# Designing a minibinder against a Povalibacter putative repeat protein

The target is a putative repeat protein of the TIGR01451 family from Povalibacter, possibly just one domain of it.

Target sequence: MKSRATSDERRAVSQKGLMAAVTLGLCLSASARAQNCIELTTTAESEQQYVNEQGKKATRLVPLDKPVPGSEVVWTITAKNTCAKAVEHVVIANPVPEHMTYVASSAMGTGTDITYSVDGKEFKAAAALTSTHDGAVQPAKPDEYRAVRWSYAASFAPGSTAFVRYRARVD

Starting binder: MKKEIFYLDIDFEDLSPEEIEKVVKKIEKALKKYPGVFMGPLESEEDPPKNYEFRVDSKKGLEFLRRELKKILQ

The two are predicted to dock like this:
């Protein structure tokens, strides 16, 4: 094969969970460590265009810096099972931040079923989700989603990590 | 807690859209066998996207990913 896909490998030491250490880890995980052993880390990143070593345009994720209206933010949630035992029926839910709008079809997570909510309480598949406008019930549009939920059907083994992701745009 | 997350970015620069679809499907199938490996597209003008990011929770997962990519992209 004359041409090959190019790869760019980076190694990031988990930054003591820069976001997680401030919110989860250093509250000394009072909620995360004391209540359950699934450790959550949420990161905010943006796409950066660059020219790779082959002279081609490529994209990478970089830490979010000074977002402005219209900026698209990539939210990645990392869940680690720090329990000694497998955990069943793991559910990860994350609100779409205030002043941000969900980017349609952007939620993903290997091995998960994905549901959405317009009120942060009722979660349904996109095709079944509704909202009410002037007393009329209608299909919810992706820009009305206020939360995303990922559900694993499989057992979540000790020491395993799961990654889920969605995108939202700054209003 | 010291945990290393490994990152790999792949750009399918010389593949046609049909070839990208086939390759991505093969990768997705292989990844179902190995928890702790994530693949997601990065923003691209093209459909399907040509640029993908992988996140991997261990060196073993990274070696698995490299072996599978080598097989698929040969």
């Amino acid at each position: 094969m004359k041409s090959r896909a190019t790869s760019d490998e980076r190694r990031a030491v988990s930054q003591k969970g820069l976001m997680a250490a401030v919110t989860l880890g250093l509250c000394l995980s009072a909620s995360a460590r004391a209540q359950n052993c699934i450790e959550l880390t949420t990161t905010a990143e943006s796409e950066q265009q660059y020219v790779n070593e082959q002279g081609k345009k490529a994209t990478r994720l970089v830490p979010l810096d000074k977002p402005v209206p219209g900026s698209e933010v990539v939210w990645t949630i990392t869940a680690k099972n720090t329990c000694a035992k497998a955990v069943e029926h793991v559910v990860i839910a994350n609100p779409v931040p205030e002043h941000m709008t969900y980017v349609a079809s952007s939620a993903m997570g290997t091995g998960t079923d994905i549901t959405y909510s317009v009120d942060g309480k009722e979660f349904k598949a996109a095709a079944a989700l509704t909202s009410t406008h002037d007393g009329a019930v209608q299909p919810a549009k992706p820009d009305e989603y206020r939360a995303v939920r990922w559900s694993y059907a499989a057992s979540f083994a000790p020491g395993s990590t799961a990654f889920v992701r969605y995108r939202a745009r700054v209003d | 807690m010291k945990k290393e997350i490994f990152y790999l970015d792949i750009d399918f620069e010389d593949l046609s859209p049909e070839e990208i679809e086939k390759v991505v499907k093969k990768i997705e199938k292989a990844l179902k066998k190995y928890p702790g490996v994530f693949m997601g597209p990065l923003e691209s003008e093209e459909d399907p996207p040509k640029n993908y990011e992988f996140r991997v929770d261990s060196k073993k997962g990274l070696e698995f990913l490299r072996r599978e990519l080598k097989k698929i992209l040969q």

All structures and binding effects here are model predictions, so experiments might show something different.

## Step 1: D9N and E53K

With D9N and E53K in place, binding is expected to decrease relative to the incumbent, the best design so far. On the binder's first strand, Asp9 pairs its backbone with target Asp8 and forms a salt bridge with target Arg10. On the third strand, binder Glu53 bridges to target Arg165.

The variant has no reliable pose. Removing two acids that face arginines, and making one a lysine, plausibly spoils the charge match, though the two effects cannot be separated.

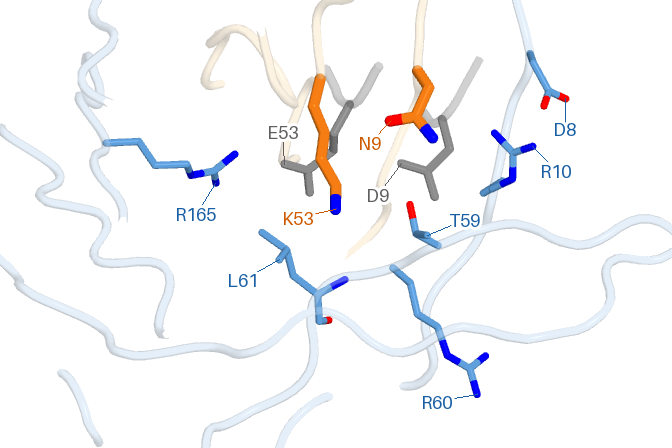
D9N and E53K near target Asp8, Arg10 and Arg165, with old side chains gray, new ones orange and target residues blue. Only one of the repeated predictions is pictured each time, with dashes for its possible hydrogen bonds; a bond that most other predictions lack is treated as absent in the text.

## Step 2: G36L

With G36L, the binder likely ranks far above the incumbent. Gly36, in a binder loop, only grazes target Thr161 and Phe163, whereas leucine packs against target Tyr152, Phe156 and Ala162. It seems to fill a hydrophobic patch that glycine leaves vacant.

The binder also gains a hydrogen bond from Lys3 to the backbone of target Gly159, while its Ile5 and Pro35 settle against target Thr161 and Ala154, respectively. G36L is carried forward.

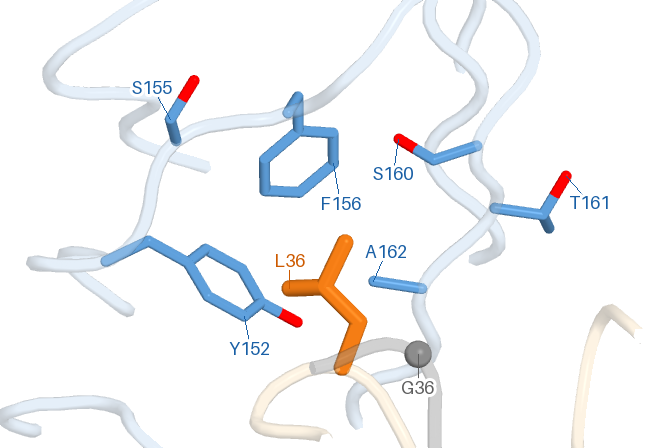
G36L among target Tyr152, Phe156 and Ala162, with the old binder laid onto the new pose.

## Step 3: E4Q and F12Y

Together, E4Q and F12Y severely compromise predicted affinity. Binder Glu4, on the first strand, forms a salt bridge with target Arg11, and Phe12, in the following loop, rests on target Ala5. Neither new side chain holds a steady contact.

The pose shifts, and binder Ile5 and Tyr7 lose their backbone hydrogen bonds to target Ala12 and Arg10. This weakened strand pairing probably explains the drop, but either replacement could be responsible.

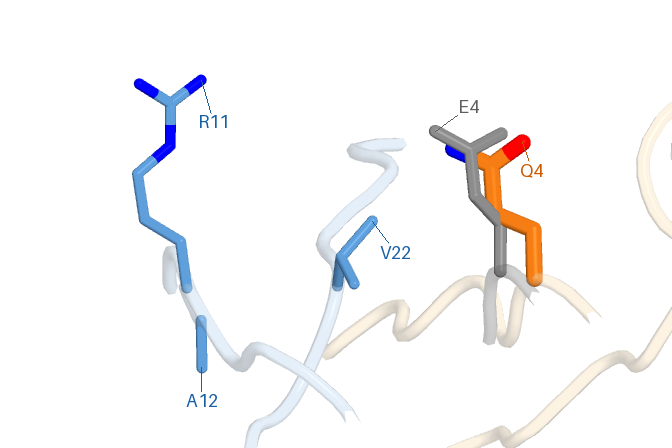
E4Q beside target Arg11 and Ala12.

## Step 4: D9N and F38M

Once D9N and F38M are introduced, binding is expected to fall far below the incumbent's. Binder Phe38, on the second strand, lies against target Met108, Phe163 and Arg165. A flexible methionine may cover that surface less well than a flat ring, and Asn9 cannot form a salt bridge with target Arg10.

No dependable pose emerges. D9N appears in both variants that have lost their pose so far, which casts suspicion on it, but it is never tested alone.

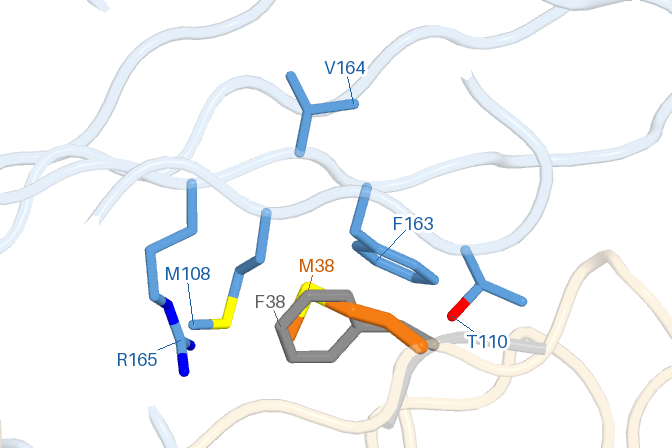
F38M near target Met108, Phe163 and Arg165.

## Step 5: M39Q

The M39Q variant likely ranks far below the incumbent. Binder Met39, on the second strand, hydrogen-bonds to target Thr110 through its backbone, and with glutamine the complex cannot be placed with confidence.

Glutamine could make the same backbone bond, so that contact does not explain the loss. Perhaps the nonpolar side chain supports the binder's own fold.

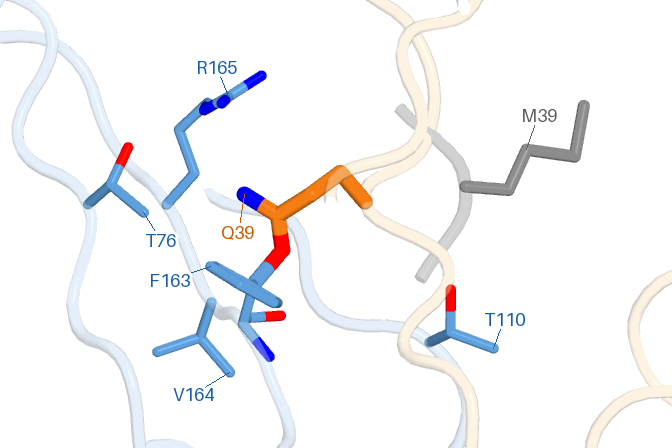
M39Q near target Thr110, Phe163 and Arg165.

## Step 6: L31I and N51E

The pair L31I and N51E boosts predicted affinity. In the incumbent, neither Leu31 on the first helix nor Asn51 on the third strand steadily touches the target. Now Ile31 packs on target Thr110, while Glu51 lies against target Ala58 and Thr59, hydrogen-bonding to the threonine's backbone and side chain.

Glutamate's longer reach and isoleucine's branched shape may each help, so the credit stays shared. Both replacements are kept.

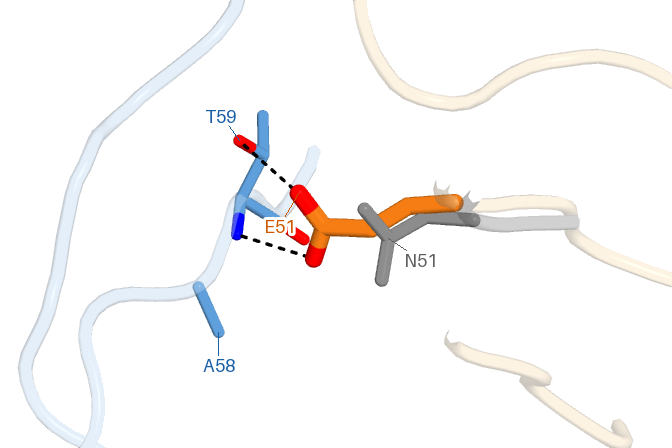
N51E beside target Ala58 and Thr59.

## Step 7: L36F

With L36F, binding is expected to increase over the incumbent's. Like leucine, the phenylalanine in this binder loop touches target Phe156 and Ala162, but it also reaches target Ser160 and Thr161. The contact with target Tyr152 passes to binder Pro35.

The progression from glycine to leucine to phenylalanine suggests that this patch rewards more nonpolar surface. Phe36 joins the incumbent.

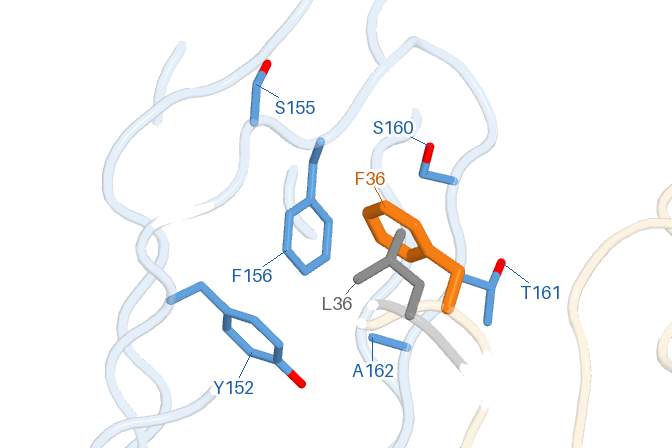
L36F among target Tyr152, Phe156, Ser160, Thr161 and Ala162.

## Step 8: Y7L and D11R

Carrying Y7L and D11R, both on its first strand, the binder likely ranks far below the incumbent. Yet Leu7 retains tyrosine's backbone pairing with target Arg10 and its packing on target Arg10 and Ala12. Arg11 keeps aspartate's backbone pairing with target Thr6 and adds another hydrogen bond to it.

Binder Ile5 and Pro35 lose their hold on target Thr161 and Ala154, but other contacts appear, so the contacts hardly explain so large a drop. A smaller side chain at position 7, or positive charge beside an arginine-rich target strand, might contribute.

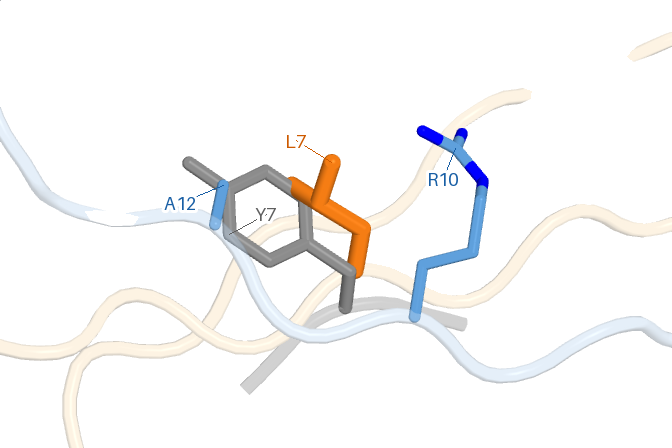
Y7L beside target Arg10 and Ala12.

## Step 9: D14Q

D14Q leaves predicted affinity about where it was. Binder Asp14, in the loop after the first strand, only brushes target Arg4, and glutamine finds no lasting partner. The charge seems to matter little here, and the incumbent stays.

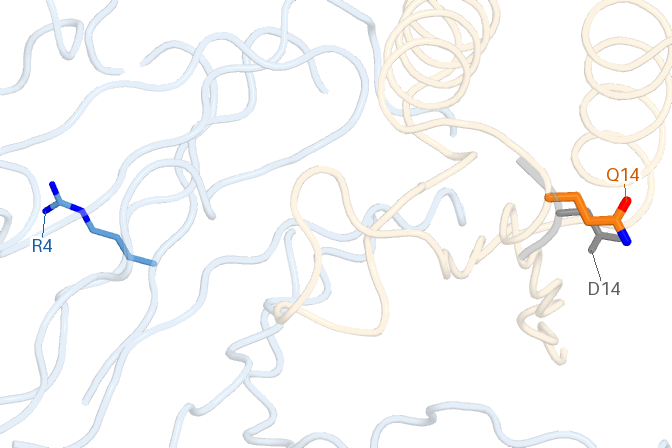
D14Q near target Arg4.

## Step 10: R66K

After R66K, binding is expected to stay level with the incumbent's. Arg66, on the binder's second helix, forms a salt bridge with target Glu9 that the shorter lysine does not maintain. The bridge looks dispensable, although small contact changes around binder residues 42 to 44 could offset its loss. Arg66 is retained.

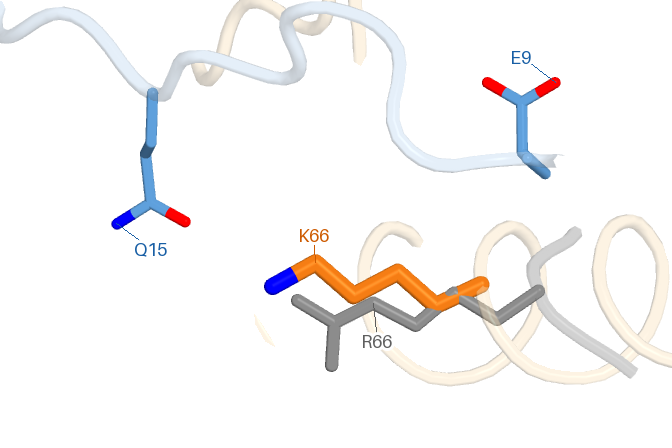
R66K near target Glu9 and Gln15.

## Step 11: K2R and L8I

With K2R and L8I, the binder likely ranks alongside the incumbent. Position 2, in the binder's opening loop, still packs on target Val13, and position 8, on the first strand, still packs on target Glu9. Both replacements conserve chemistry and partners, which fits the level result. Neither is adopted.

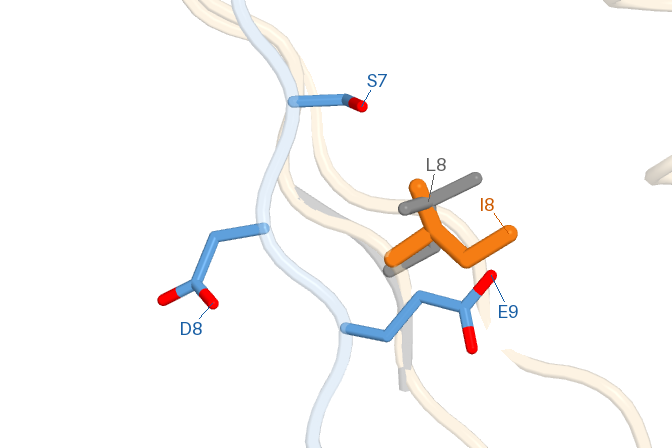
L8I beside target Ser7, Asp8 and Glu9.

## Step 12: D14P

D14P spares predicted affinity without improving it. In this binder loop, proline exchanges aspartate's glancing contact with target Arg4 for packing on target Met1. Binder Asp9 also loses its salt bridge to target Arg10, at no evident net cost. Position 14 again looks permissive, and the incumbent is unchanged.

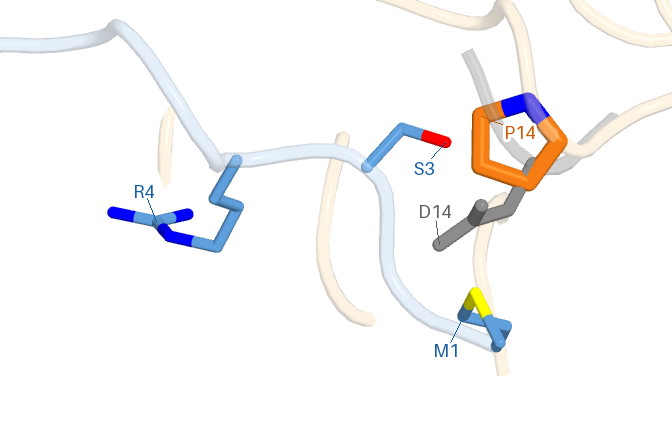
D14P near target Met1, Ser3 and Arg4.

## Step 13: M39Q

When M39Q is applied to the present incumbent, binding is expected to decrease sharply. Here Met39, on the binder's second strand, makes only marginal contact with target Met108 and Thr110, yet glutamine again leaves no reliable pose. The same result in two backgrounds suggests a structural role that the interface contacts do not reveal.

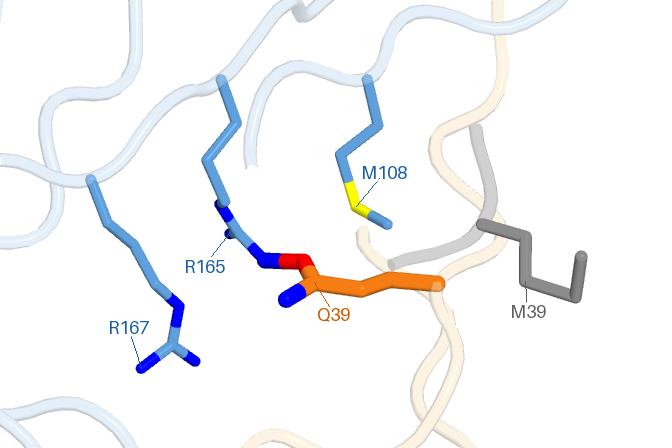
M39Q near target Met108, Arg165 and Arg167.

## Step 14: E43K

The E43K variant likely ranks about even with the incumbent. Binder Glu43, in the loop after the second strand, packs on target Thr59. Lysine keeps that contact and also touches target Glu47, without forming a salt bridge.

Neighboring Leu42 gains contacts, but binder Glu4 and Asp9 lose their bridges to target Arg11 and Arg10. Gains and losses may cancel, and Glu43 stays.

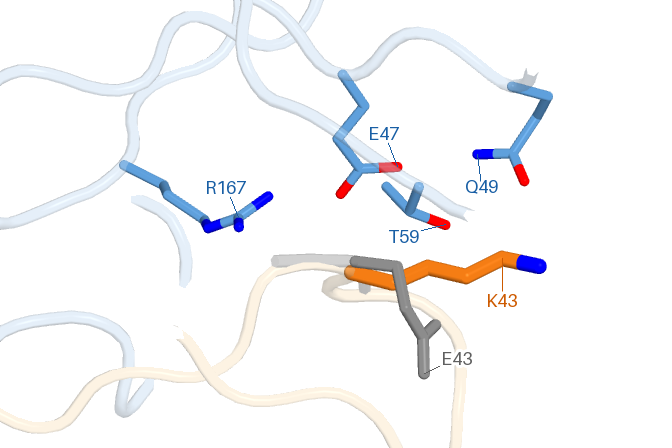
E43K near target Glu47 and Thr59.

## Step 15: L42V and R66A

L42V with R66A strongly compromises predicted affinity. Binder Leu42, in a loop, packs on target Leu61, and the helical Arg66 bridges to target Glu9. Neither shorter side chain keeps a steady contact. The pose shifts, and the salt bridges from binder Glu4 and Asp9 disappear.

Since R66K loses the Glu9 bridge without apparent cost, suspicion falls on the lost leucine packing. However, alanine removes far more side chain than lysine does, so either replacement may matter.

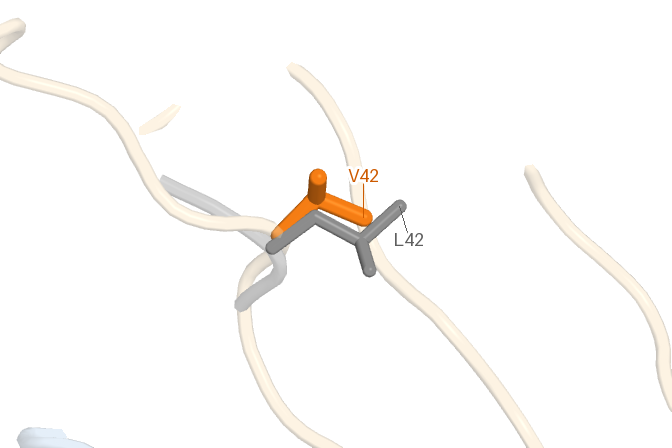
L42V with the old binder laid onto the new pose and no target residue close enough to be drawn.

## The final design

The best design is the incumbent from step 7. It differs from the start by L31I, G36F and N51E, has a confidently modelled interface, and is predicted to bind far better.

Final binder: MKKEIFYLDIDFEDLSPEEIEKVVKKIEKAIKKYPFVFMGPLESEEDPPKEYEFRVDSKKGLEFLRRELKKILQ

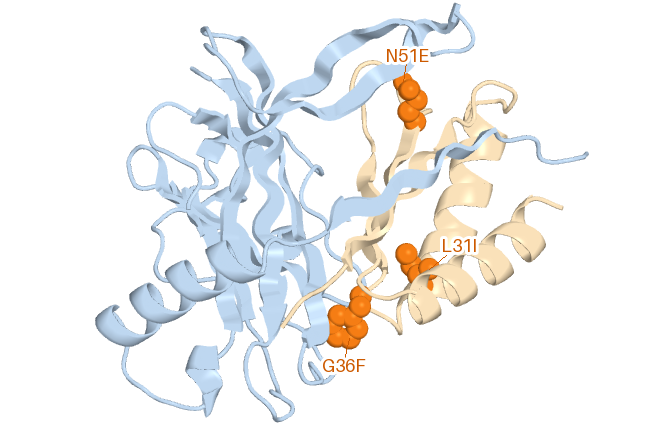
The final complex, with the target pale blue, the binder pale orange and side chains that differ from the start as orange spheres.

## What this target wants

The predictions favor a binder strand, through residues 5, 7, 9 and 11, that pairs backbone to backbone with the target from Ala12 to Thr6. Their clearest side-chain preference is a large hydrophobic residue at binder position 36, against target Phe156 and Ala162, with phenylalanine the best tried. Ile31 and Glu51 are favored as a pair, supplying packing at target Thr110 and hydrogen bonds at target Thr59.

On the less certain evidence of paired replacements, they favor keeping the binder's aromatic Tyr7, Phe12 and Phe38, its nonpolar Leu42, and acids at 4, 9 and 53 facing target arginines. Binder positions 2, 8, 14 and 43 tolerate the changes tried, and 66 accepts lysine. The changes to avoid are glutamine at 39, shortening 42 and 66 together, and probably added positive charge at 11 or 53.